A minibinder for an Asp23/Gls24 family envelope stress response protein

A tyrosine stands out from one helix of the target, an Asp23/Gls24 family envelope stress response protein from Chloroflexota. Beside it lies a largely nonpolar patch, bordered by charged side chains and the edge of a strand.

Target sequence: MDNVQESIGRIEVAPDVLVTIAHYATLRVEGVAKMAPIPADVARLFRRESRQAGILLNLSDENKVKFDIYVIMSPHVNIMETSKRLQTAVAEAVDTMVGISVDAVNVHVEDVVYTQEESIN

Starting sequence of the 93-residue minibinder: SSSSEKGKELTEEEKKLVEEFKKEAAKKLKKLGEKSGEKPELEKELLPDGSIEVTLVFKGRYFVQKGDRDSLESLKEYLRRILKFIDFLIESQ

That tyrosine, Y24, meets the binder's third helix, which lays F85 and F88 across the patch around target I21 and pairs E91 with target R28. The binder's third strand makes backbone hydrogen bonds to target E12 and A14, and presents R61 and F63 to the helix carrying target D16. All structures and outcomes here are computed rather than measured, with each effect judged by how a structure prediction model scores the interface. Each mutant is made from the best design so far, called the baseline, and compared with it.

The replacement F63->H, in the third strand, gives a far poorer predicted binder than the starting design. Phenylalanine rests against target D16, V17 and T20, whereas the histidine mutant cannot be placed on the target with confidence. In this background, the interface may depend on the larger, more hydrophobic ring. The baseline is unchanged.

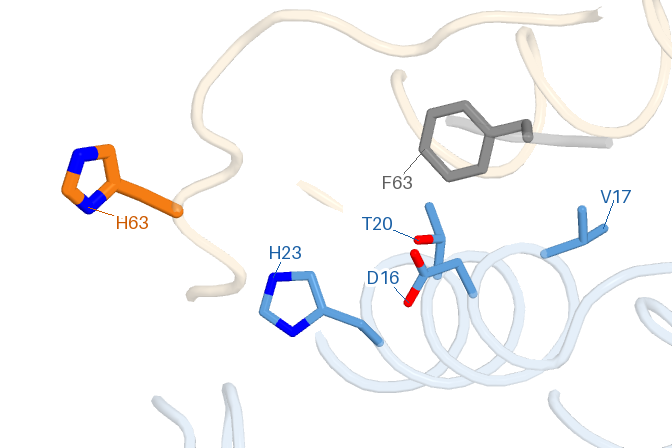
F63->H laid onto the baseline's pose near target D16, V17, T20 and H23, with the old side chain gray, the new one orange and target residues blue. Throughout, dashed lines are the polar contacts of just the one model drawn; a bond that most other predictions lack is treated as absent in the text.

With F63->L at the same position, predicted binding is much weaker. Leucine is nonpolar, yet no reliable arrangement replaces the ring's contacts with target D16, V17 and T20. Hydrophobicity alone seems insufficient, perhaps because a branched side chain fits this surface less well than a flat one. F63 stays.

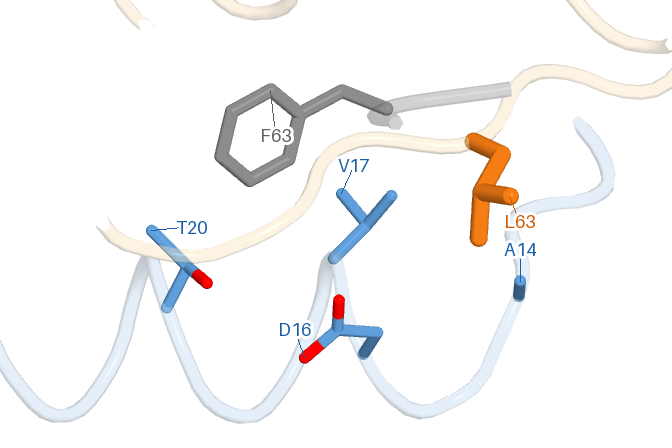
F63->L beside target A14, D16, V17 and T20.

The double mutant S71->D/F85->I is far inferior by the score and is set aside. Binder S71 lies in a loop without steady target contact, while F85 in the third helix covers target V17 and I21. The mutant's placement is uncertain. Isoleucine may leave the nonpolar patch underfilled, but its effect cannot be separated from that of the new charge in the loop.

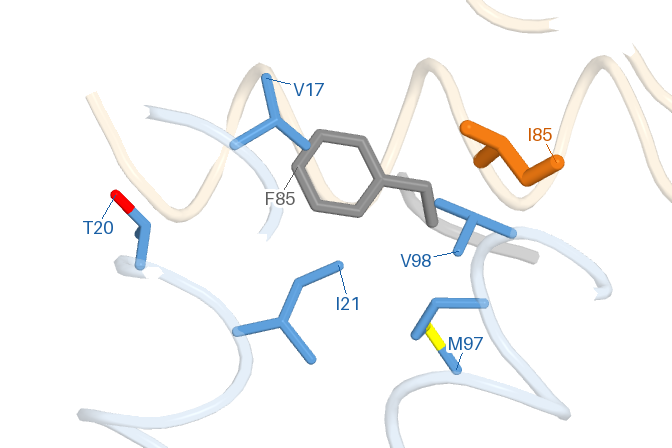
F85->I with target V17, T20, I21, M97 and V98.

Y62->E, in the third strand, is predicted to boost binding. Both tyrosine and glutamate only graze target D16, so the local contacts do not explain the gain. Elsewhere, binder K66 gains a salt bridge to target E12, and the binder's F85 and F88 reach target M97 and R28, respectively. The effect may be indirect, through a small change in how the binder sits. This mutant becomes the baseline.

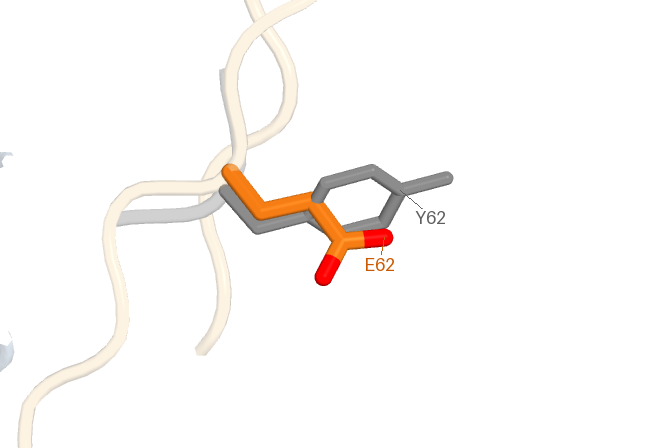
Y62->E, with no target residue near enough to be drawn.

E62->H/G67->L, with both replacements in the third strand, is a better predicted binder than that baseline. Binder H62 remains peripheral, brushing target A14 and D16. Glycine at 67 hardly reaches target R10 and I11, but leucine settles against I11, while the salt bridge from binder K66 to target E12 disappears. Covering an isoleucine with another aliphatic side chain is a plausible benefit, although neither replacement is tested alone. Both are carried forward.

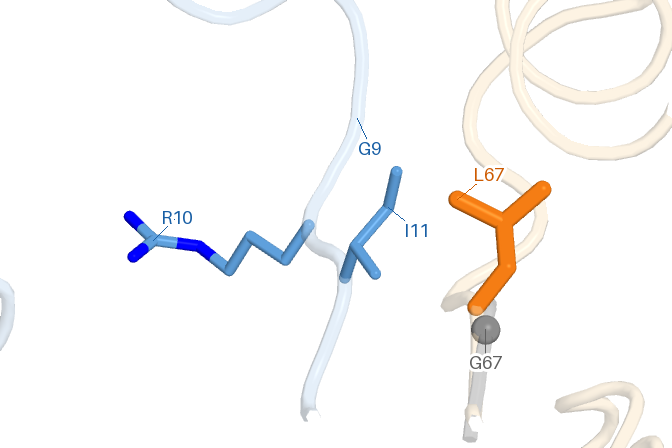
G67->L alongside target G9, R10 and I11.

R61->L makes the design much less likely to bind, by the model. From the third strand, the arginine forms a salt bridge with target D16 and hydrogen bonds with target T20, Q52 and the backbone of R51. A leucine side chain can supply none of these, which probably explains why the model finds no convincing complex. The baseline keeps R61.

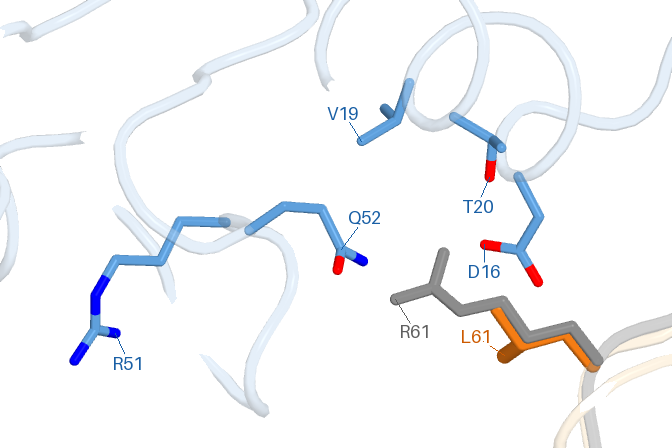
R61->L among target D16, V19, T20, R51 and Q52.

K66->E is predicted to diminish binding sharply. The lysine, also in the third strand, pairs its backbone with that of target E12 and lies against that residue. With glutamate, the binder has no dependable position on the target. Repulsion between neighboring carboxylates could disturb the strand pairing, and the replacement is dropped.

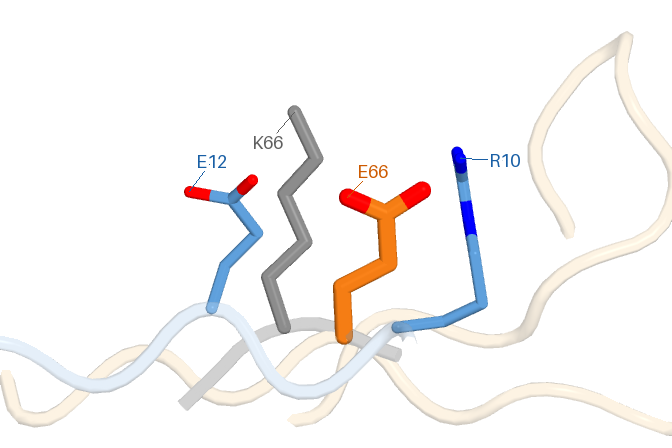
K66->E opposite target R10 and E12.

The mutant K84->R, altered in the third helix, is far inferior by the score. Lysine makes glancing contact with target T96 and M97, and arginine with T96 alone, while the adjacent binder residue F85 loses its packing against target M97. The bulkier guanidinium group may shift the helix, but such modest changes do not fully explain so large an effect. K84 is retained.

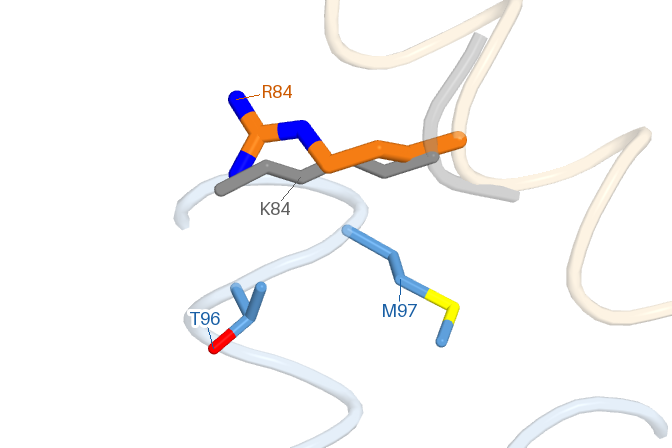
K84->R near target T96 and M97.

For L89->Q, further along that helix, predicted binding is much weaker. Leucine only skims target T20 and Y24, yet the glutamine mutant yields no trustworthy binding geometry. Direct contact accounts for little of this. A polar amide may be poorly tolerated at the edge of the nonpolar patch, or may disturb the binder's own packing. The baseline stands.

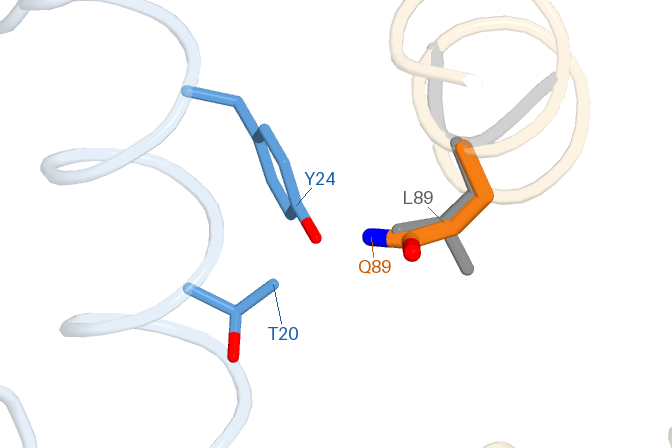
L89->Q superimposed on the baseline's pose, with target T20 and Y24.

V64->K/R81->A produces a far poorer predicted binder. In the baseline, V64 of the third strand shares a backbone hydrogen bond with target A14, and R81 of the third helix lies against target M97 and V98. The model cannot settle the mutant on the target. Alanine removes a long packing surface, and lysine favors a strand less than valine does, so either or both could be responsible. Neither is kept.

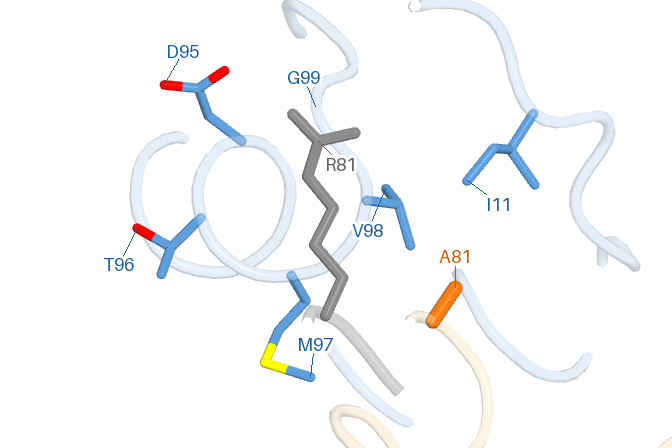
R81->A with target I11 and the stretch from D95 to G99.

With K66->H, the design is much less likely to bind, by the model. The backbone hydrogen bond to target E12 survives, but the packing against that residue is lost. Histidine is shorter than lysine and mostly uncharged, suggesting that reach or positive charge matters here in addition to backbone pairing. K66 remains.

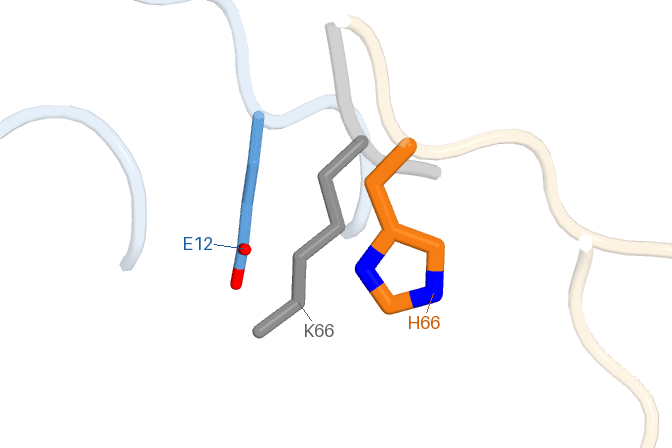
K66->H next to target E12.

F88->H, in the third helix, is predicted to diminish binding greatly. Phenylalanine spans target I21, Y24, A25, R28 and M97, and with histidine the complex becomes too uncertain to assign contacts. A smaller, polar ring is probably a poor match for this largely hydrophobic surface. The baseline keeps its phenylalanine.

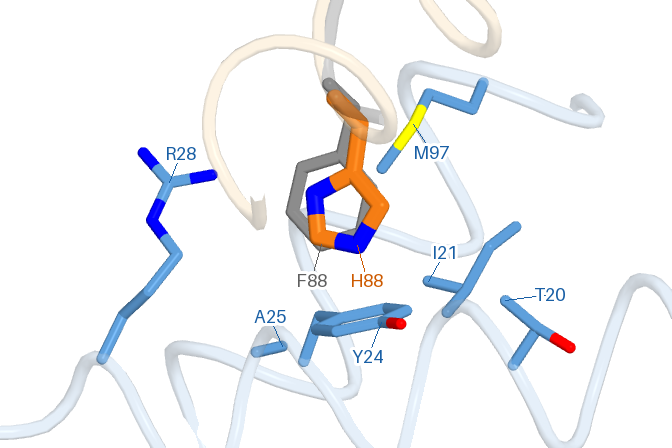
F88->H overlaid on the baseline's pose, amid target T20, I21, Y24, A25, R28 and M97.

R61->M leaves predicted binding far weaker. Methionine lightly touches target T20 and Q52, without the arginine's hydrogen bonds or its salt bridge to target D16. Beyond the other end of the strand, binder D68 also loses its backbone hydrogen bond to target R10. A long, flexible side chain apparently cannot stand in for the guanidinium group, and R61 stays.

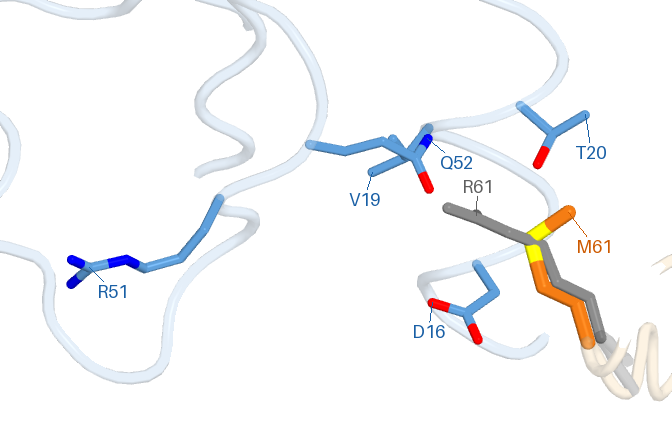
R61->M facing target D16, V19, T20, R51 and Q52.

The K66->N mutant is a much poorer predicted binder and is discarded. Like histidine, asparagine preserves the backbone hydrogen bond to target E12 but gives up the packing against it. Together with the glutamate result, this suggests a preference for a long, positive side chain across from that acidic residue.

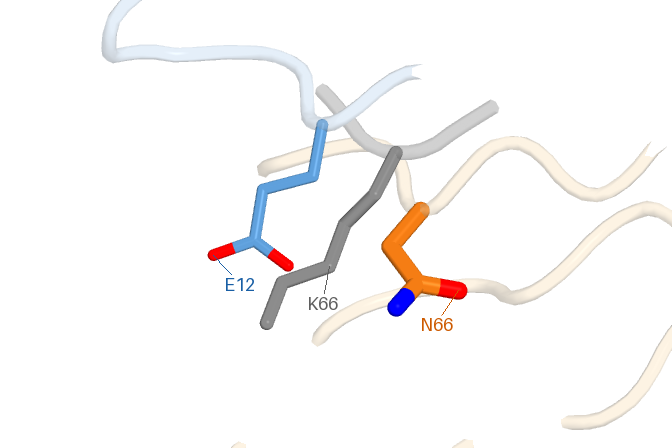
K66->N across from target E12.

F63->H, now made in the baseline containing H62 and L67, is superior by the score. Histidine keeps the ring's contacts with target D16, V17 and T20 and adds a hydrogen bond to T20. Binder K59 gains a hydrogen bond to target Y24, binder R61 packs against target Q52, and binder K66 recovers its salt bridge to target E12, although binder F85 loses its packing on target V17. The same replacement is strongly unfavorable in the starting design. One reading is that the changes at 62 and 67 seat the strand well enough for a polar ring to make use of the threonine hydroxyl. H63 joins the baseline.

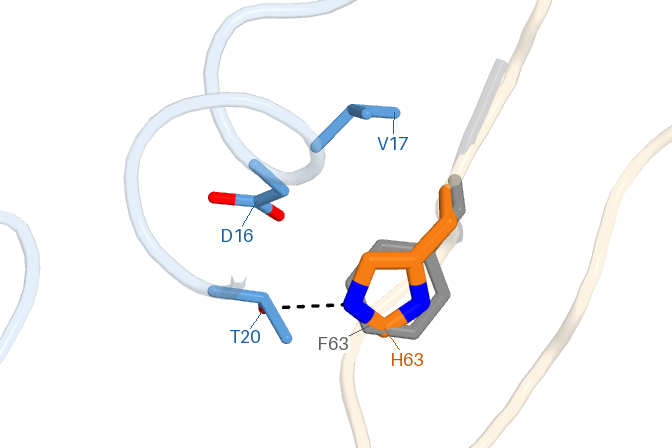
F63->H against target D16, V17 and T20.

R61->Q is predicted to diminish binding relative to this baseline. Glutamine has only marginal contact with target D16 and R51, in place of the arginine's salt bridge to D16 and hydrogen bonds to target Q52 and the R51 backbone. The bond from binder K59 to target Y24 also disappears. A neutral amide seems to lack the charge and reach this polar corner calls for, so R61 is kept.

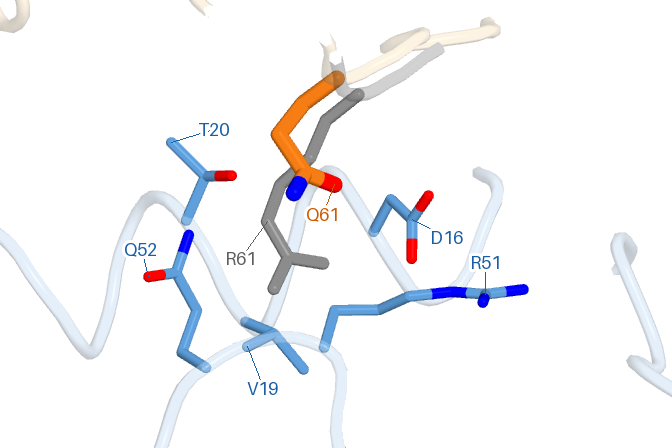
R61->Q with target D16, V19, T20, R51 and Q52.

The best design overall carries Y62->H/F63->H/G67->L relative to the start. It is a far better predicted binder than the starting design, and its interface is modelled with confidence.

Final sequence: SSSSEKGKELTEEEKKLVEEFKKEAAKKLKKLGEKSGEKPELEKELLPDGSIEVTLVFKGRHHVQKLDRDSLESLKEYLRRILKFIDFLIESQ

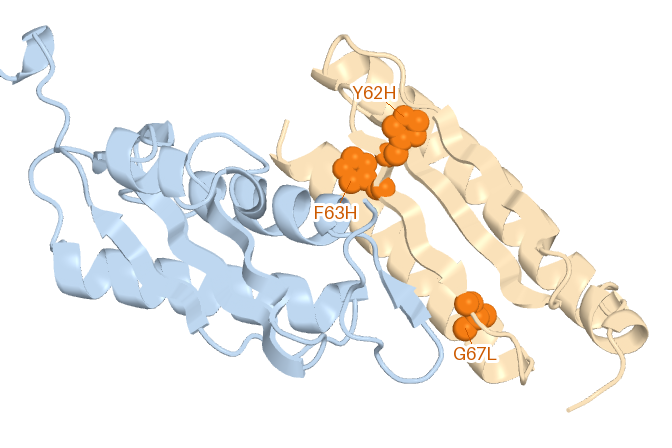
The whole final complex, with the target pale blue, the binder pale orange and the side chains that differ from the start as orange spheres.

The predictions favor a binder that pairs its backbone with target R10, E12 and A14 and matches the nearby acids with long, positive side chains: arginine at 61 for target D16 and lysine at 66 for target E12. Along that strand they favor leucine at 67 against target I11, tested only together with histidine at the peripheral position 62. Binder position 63 appears to suit a flat ring, with histidine preferred to phenylalanine only in the design that already has H62 and L67.

On the binder's third helix, the favored design keeps F85 and F88 over target I21 and M97, L89 against target Y24, R81 along target M97 and V98, and E91 paired with target R28. Single replacements support F88 and L89, whereas F85 and R81 are changed only in double mutants and E91 is untested. The predictions argue against neutral side chains at 61, short or acidic ones at 66, polar ones at 88 and 89, and even arginine for lysine at 84.